# Reshaping a minibinder against a bacterial phasin domain-containing protein

Target sequence: MTDAKKMAKQMIDFYKTTFDNSFSAMMMLQEQMERMSTMFWGQMTNLPDESKKALLEWTKNYKKGCEEFKKMMDDSFKKLETYFAEGEKPEKAKAV

Starting binder: SLPSSPKAQKRAVVEQHLPLPRELRRALVGLVEADGDTSDEDVERLKAIFDDIEALMEAEIAQ

Computed backbone of the complex, before any changes:
């Protein structure tokens, strides 16, 4: 149990780090796409301000949704960490 | 007029990460079952955590 618990925590940490890195990279790319879109919008013939405002609001809502997903995943990793750390005590449960 | 659909982009991000909890589930449940000291109840609790995680991700994809 203890060795399996240590291995499990290491696996959770590895997957969490992998997820964090992948998610951060994707969010950076999304931000670059936003900047490119904004620059492109400014170079085109005058598009309606409503369209530009809608794009900005849409993008903000998308990013917030993605950050909420990240939070959900972080909470999920925490549940897994708690499962393996909590109450799964060493030998005291066996003897006294 | 929008350069990309925000819902399609969000779905793609969630779908891209869906295999991760599934792979982790397989690895952790396999580890715990191979250990042999984990009760069936504890194994089922671990599986329930993953069921919840995957259900939340599926809901994000469906929306």
């Amino acid at each position: 149990m203890t060795d399996a618990k240590k291995m499990a925590k290491q696996m959770i940490d590895f997957y969490k780090t992998t997820f964090d890195n992948s998610f951060s990279a994707m969010m950076m790319l999304q931000e670059q796409m936003e900047r490119m879109s904004t620059m492109f919008w400014g170079q085109m013939t005058n598009l309606p301000d409503e369209s530009k405002k809608a794009l900005l609001e849409w993008t903000k809502n998308y990013k917030k949704g993605c950050e909420e997903f990240k939070k959900m995943m972080d909470d999920s990793f925490k549940k897994l960490e708690t499962y393996f750390a909590e109450g799964e005590k060493p030998e005291k449960a066996k003897a006294v | 007029s929008l350069p990309s659909s925000p819902k399609a982009q969000k779905r793609a991000v969630v779908e891209q990460h869906l295999p991760l909890p599934r792979e982790l589930r397989r690895a952790l449940v396999g580890l715990v079952e191979a250990d042999g000291d984990t009760s069936d109840e504890d194994v089922e609790r671990l599986k329930a955590i993953f069921d919840d995680i995957e259900a939340l991700m599926e809901a994000e994809i469906a929306q």

The site was a largely hydrophobic surface on the target's helices. The 63-residue binder laid its first helix against target residues including Tyr15, Phe19 and Tyr62, and its second along the stretch from Phe69 to Phe84. All structures and binding outcomes here were computed, and none was measured in an experiment.

Each mutant was built on the best design so far, called the reference, and compared with it.

## p.Pro21Leu

Pro21, in the binder's first helix, had no lasting contact with the target. With p.Pro21Leu, predicted binding came out far stronger, and this mutant became the reference.

Leu21 rested against target Tyr15 and Phe77, and the binder shifted position. Leucine probably offered more hydrophobic surface, and removing proline may also have relaxed the helix.

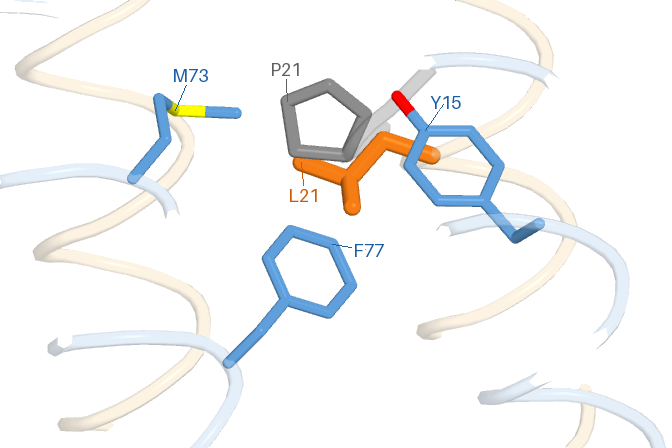
Binder p.Pro21Leu, with the old side chain gray, the new one orange, and target Tyr15, Met73 and Phe77 blue. The close-ups each come from a single predicted structure, whose polar contacts are dashed; the discussion ignores those that don't recur across predictions.

## p.His17Val

Binder His17 touched target Thr18, Phe19 and Ser22, hydrogen-bonding to Ser22 and, through its backbone, to Tyr15. Once it became valine, the binder was expected to grip far more loosely.

Val17 retained only Phe19, and binder Leu21 lost target Tyr15. A short, branched, nonpolar side chain apparently suited this partly polar spot poorly.

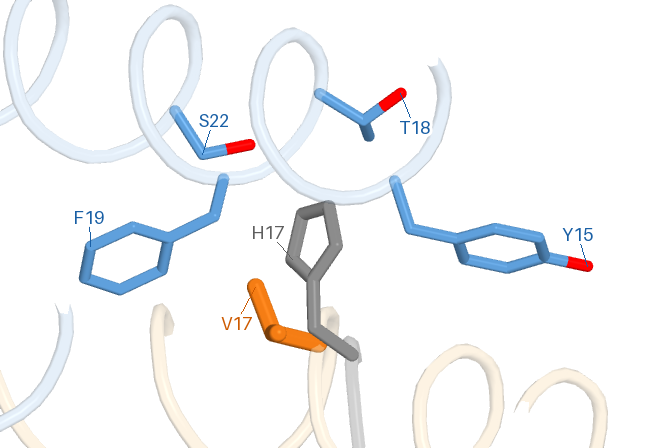
Binder p.His17Val with target Tyr15, Thr18, Phe19 and Ser22.

## p.Gln9Leu/p.Asp37Asn

Binder Gln9, in the first helix, grazed target Met26 and Leu29, while Asp37, in the loop, brushed target Lys92. This mutant's modelled binding was on par with the reference.

Leu9 settled against Met26 and Leu29, and Asn37 had no regular partner. The added packing brought no evident net benefit.

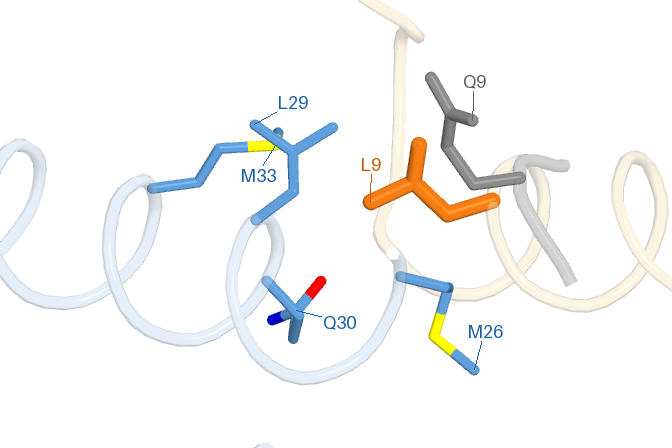
Binder p.Gln9Leu with target Met26, Leu29, Gln30 and Met33.

## p.Val13Ser/p.Leu21Tyr

Binder Val13 lay against target Ser22, Phe23 and Met26, and Leu21 against target Tyr15 and Phe77. With serine and tyrosine introduced, predicted affinity fell sharply.

Ser13 lost contact, Tyr21 instead met target Met73 and hydrogen-bonded to Ser76, and the binder moved. Lost packing at 13, extra bulk at 21, or both could have been responsible.

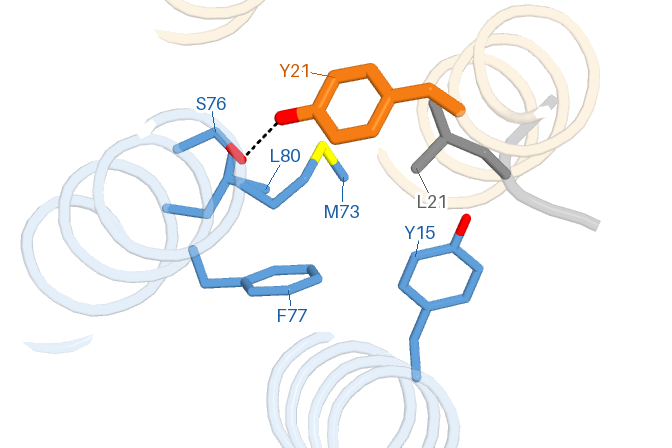
Binder p.Leu21Tyr with target Tyr15, Met73, Ser76 and Phe77.

## p.Pro6Phe/p.Val13Phe

Binder Pro6, early in the first helix, touched target Gln30, Trp58 and Tyr62, while Val13 faced target Ser22, Phe23 and Met26. With phenylalanine at both, the prediction pointed to stronger binding, making this the reference.

Phe6 kept proline's partners and added target Met33 and a backbone hydrogen bond to Gln30. Phe13 added target Phe19. The rings plausibly covered more hydrophobic surface, though this mutant could not separate their contributions.

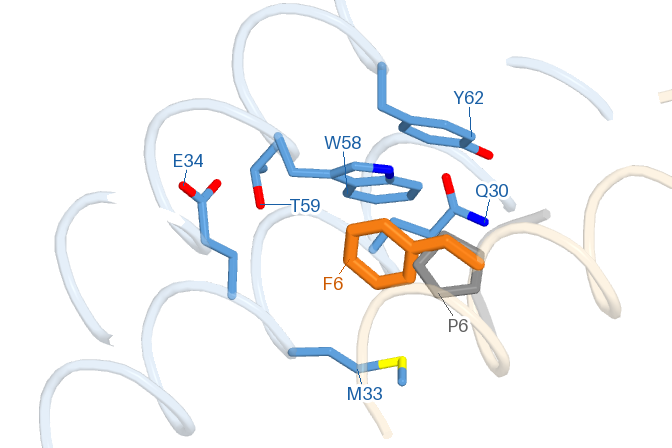
Binder p.Pro6Phe with target Gln30, Met33, Trp58 and Tyr62.

## p.Leu28Val/p.Asp42Glu

Binder Leu28 sat among target Ala8, Met11, Ile12 and Phe84, and the backbone of second-helix Asp42 hydrogen-bonded to target Tyr83. With valine and glutamate, computed binding came out about equal to the reference.

Val28 gave up Met11, while Glu42 kept the bond, as might be expected of a backbone interaction. Binder Leu21 also lost target Phe77, suggesting that contact was dispensable.

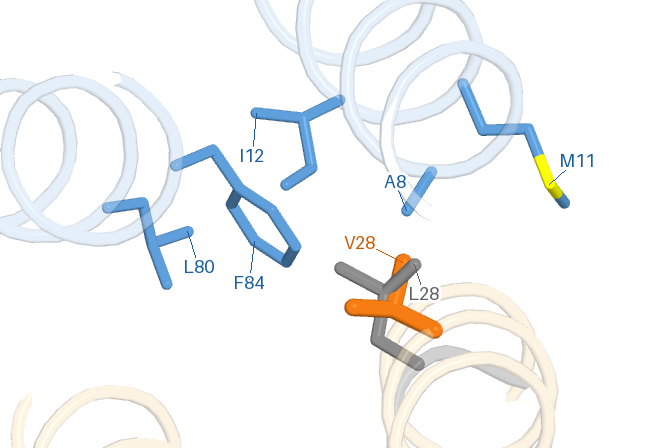
Binder p.Leu28Val with target Ala8, Met11, Ile12 and Phe84.

## p.Leu2Glu/p.Leu21Arg

Binder Leu2 leaned on target Met33, Glu34 and Leu55, and Leu21 on target Tyr15 and Phe77. Once both carried charges, the binder was predicted to hold more loosely.

Glu2 only skimmed its neighbours, and Arg21 kept Tyr15 alone. Charges are costly to bury, and target Glu34 may have repelled Glu2, but neither replacement was tested separately.

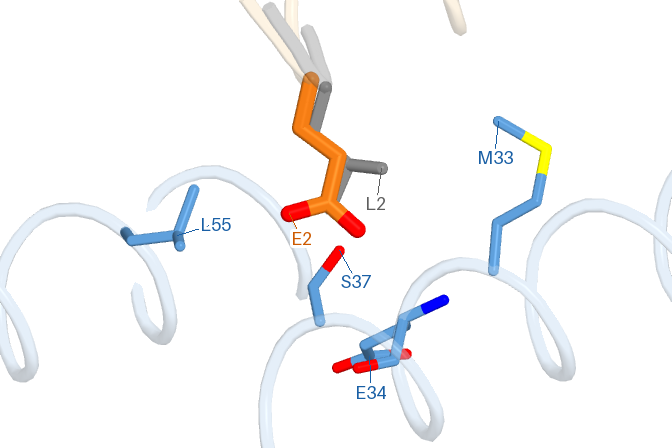
Binder p.Leu2Glu with target Met33, Glu34, Ser37 and Leu55.

## p.His17Gln

Binder His17 now touched target Phe19 and Ser22, its backbone still bonded to Tyr15. The glutamine mutant's predicted binding was comparable to the reference.

Gln17 kept Phe19 and the backbone bond, and formed a further hydrogen bond to Tyr15. Unlike valine, glutamine has roughly histidine's reach and polarity, which may explain why it was tolerated.

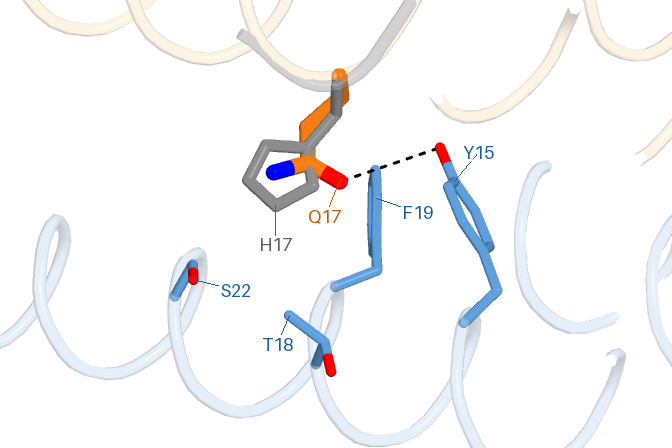
Binder p.His17Gln with target Tyr15, Thr18, Phe19 and Ser22.

## p.Leu20Met

Binder Leu20, in the first helix, contacted only target Tyr15. With methionine introduced, modelled affinity held steady.

Met20 met the same ring, so one hydrophobic side chain seemed to stand in for the other.

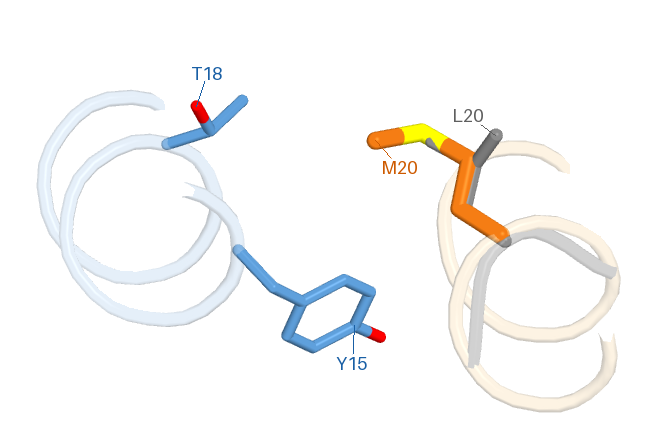
Binder p.Leu20Met with target Tyr15 and Thr18.

## p.Leu20Val/p.Arg45Val

Binder Leu20 and Arg45, on different helices, rested on target Tyr15 and Tyr83 respectively. With valine at both, the binding prediction stayed flat.

Each valine still reached its tyrosine, suggesting that neither position needed a long side chain.

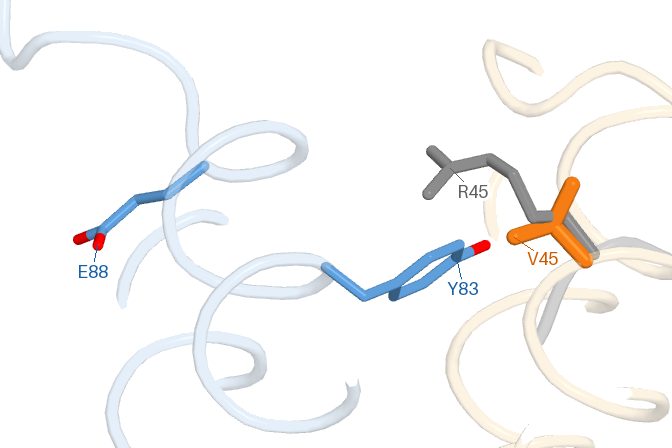
Binder p.Arg45Val with target Tyr83 and Glu88.

## p.His17Gln/p.Val32Leu

Binder His17 engaged target Tyr15, Phe19 and Ser22, while Val32, late in the first helix, touched target Phe84. With glutamine and leucine, predicted binding came out about the same as the reference.

Gln17 again hydrogen-bonded to Tyr15, and the longer Leu32 reached target Tyr83 as well as Phe84, to no apparent advantage.

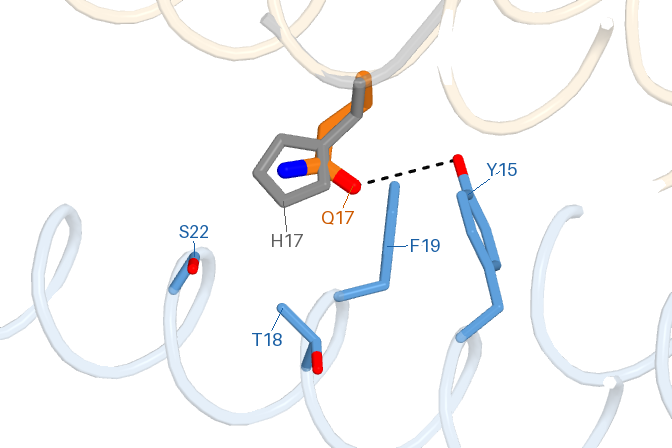
Binder p.His17Gln beside target Tyr15, Thr18, Phe19 and Ser22.

## p.Gln9Asp/p.Leu56Lys

Binder Gln9 hydrogen-bonded to target Gln30, and second-helix Leu56 lay on target Met72 and Met73. Once aspartate and lysine were in place, the expected grip was about as tight as before.

Asp9 kept the bond and touched target Met26. Lys56 retained Met72 and traded Met73 for a hydrogen bond to target Ser76. New polar contacts may have offset the lost packing.

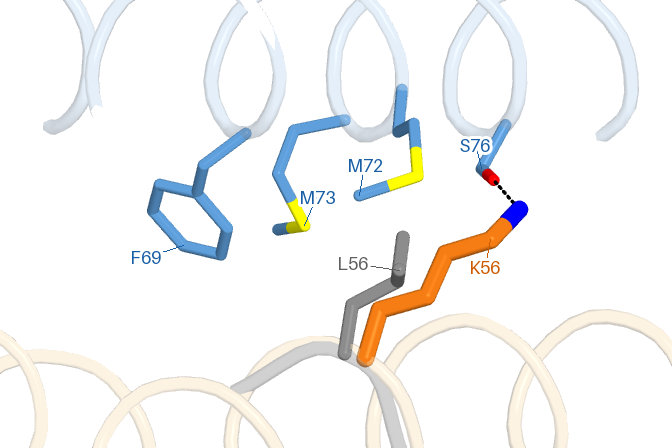
Binder p.Leu56Lys with target Phe69, Met72, Met73 and Ser76.

## p.Leu20His

Histidine replaced binder Leu20, the neighbour of target Tyr15. This mutant's computed binding was level with the reference.

His20 stayed against Tyr15, as methionine and valine had. The contact seemed undemanding about both shape and polarity.

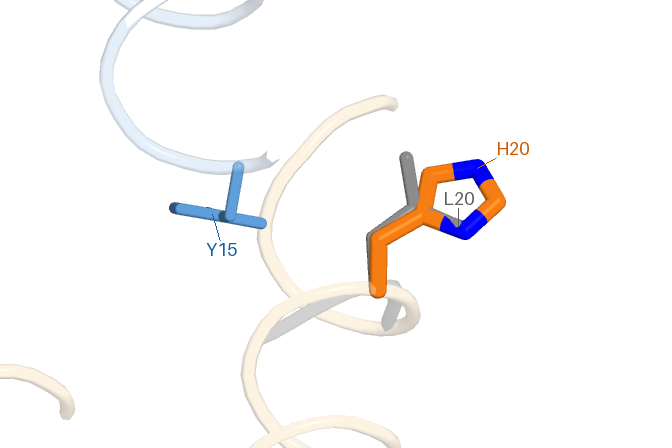
Binder p.Leu20His with target Tyr15.

## p.Arg45Ala

Binder Arg45 lay against target Tyr83. With alanine introduced, predicted affinity was essentially unchanged.

Ala45 hardly reached the ring, implying that arginine's packing and charge had contributed little.

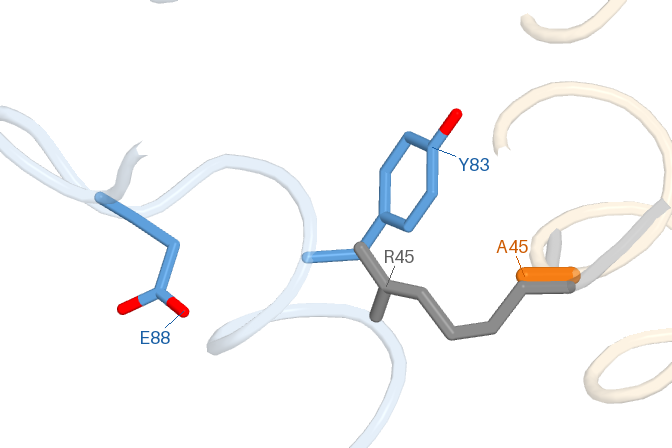
Binder p.Arg45Ala with target Tyr83 and Glu88.

## p.Phe13Gln

Binder Phe13 covered target Phe19, Ser22, Phe23 and Met26. For the glutamine mutant, the prediction showed no clear change in binding.

Gln13 lost Phe19 but kept the others and hydrogen-bonded to the backbone of Ser22. An aromatic ring thus seemed unnecessary here, provided the side chain still reached this patch.

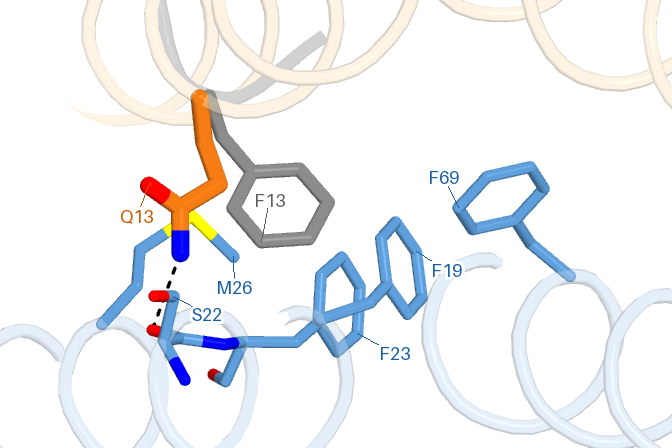
Binder p.Phe13Gln with target Phe19, Ser22, Phe23 and Met26.

## p.Lys10Phe/p.His17Gln

In the binder's first helix, Lys10 touched target Tyr62, and His17 met target Tyr15, Phe19 and Ser22. With phenylalanine and glutamine, modelled binding came out about equal to the reference.

Phe10 exchanged Tyr62 for target Phe23, Met26, Cys66 and Phe69, while Gln17 kept Tyr15 and Phe19. The contacts did not explain why this broader packing brought no gain.

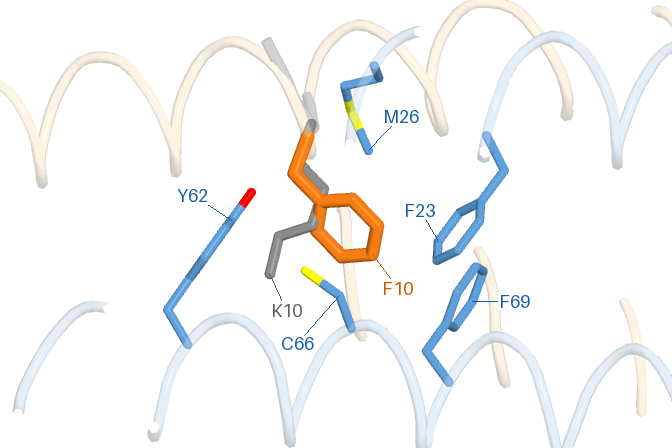
Binder p.Lys10Phe with target Phe23, Met26, Tyr62, Cys66 and Phe69.

## p.Glu60Asp

Binder Glu60, near the end of the second helix, touched target Phe69. Once it was shortened to aspartate, the binder was expected to hold about as tightly as before.

Asp60 preserved both the charge and the contact, which probably accounted for the result.

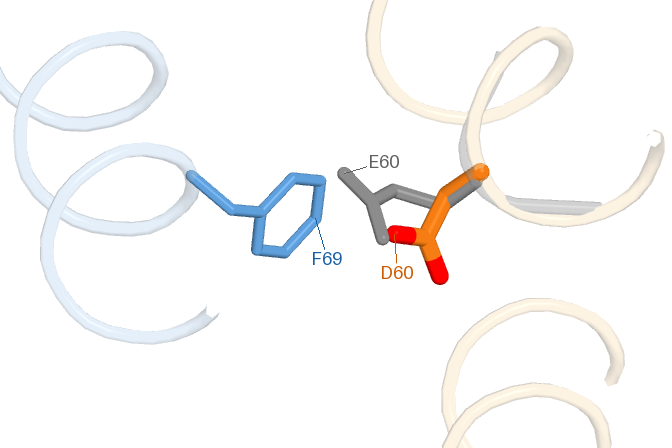
Binder p.Glu60Asp with target Phe69.

## The final design: p.Pro6Phe/p.Val13Phe/p.Pro21Leu

The best design carried forward only p.Pro21Leu and p.Pro6Phe/p.Val13Phe. It was predicted to bind far more strongly than the starting binder, and its interface was modelled with confidence.

Final binder: SLPSSFKAQKRAFVEQHLPLLRELRRALVGLVEADGDTSDEDVERLKAIFDDIEALMEAEIAQ

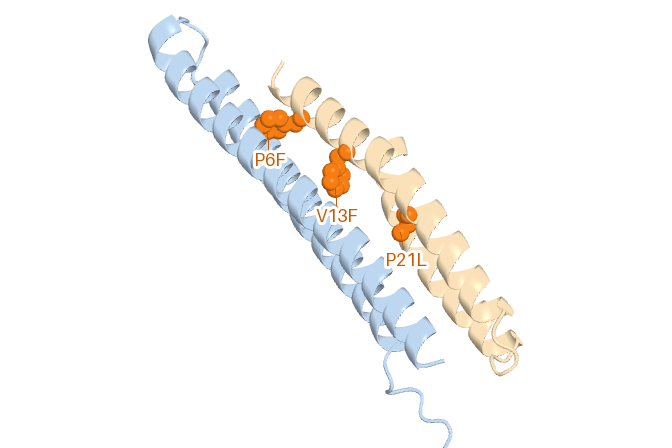
The final complex, with the target pale blue, the binder pale orange, and the side chains that differ from the start as orange spheres.

## What this target wants from a binder

The predictions favored a long hydrophobic face on the binder's first helix. The clearest preference was leucine at 21, beside target Tyr15. Phenylalanines at 6 and 13 helped as a pair, the former near target Met33, Trp58 and Tyr62, although glutamine served about as well at 13. Position 17 suited histidine or glutamine, polar residues that preserved hydrogen bonding to target Tyr15.

Binder Leu2 and Leu28 extended that face, while second-helix Leu46, Ile49, Phe50, Ile53 and Met57 lined the target from Phe69 to Phe84. That second-helix group was never varied, so its role was inferred from contacts alone. Binder positions 9, 20 and 45 accepted quite different side chains.

The predictions argued against proline at 21, valine at 17, serine at 13 combined with tyrosine at 21, and glutamate at 2 combined with arginine at 21. They also gave no reason to add hydrophobic bulk everywhere, since mutants with extra packing at 9, 10 or 32 only matched the reference.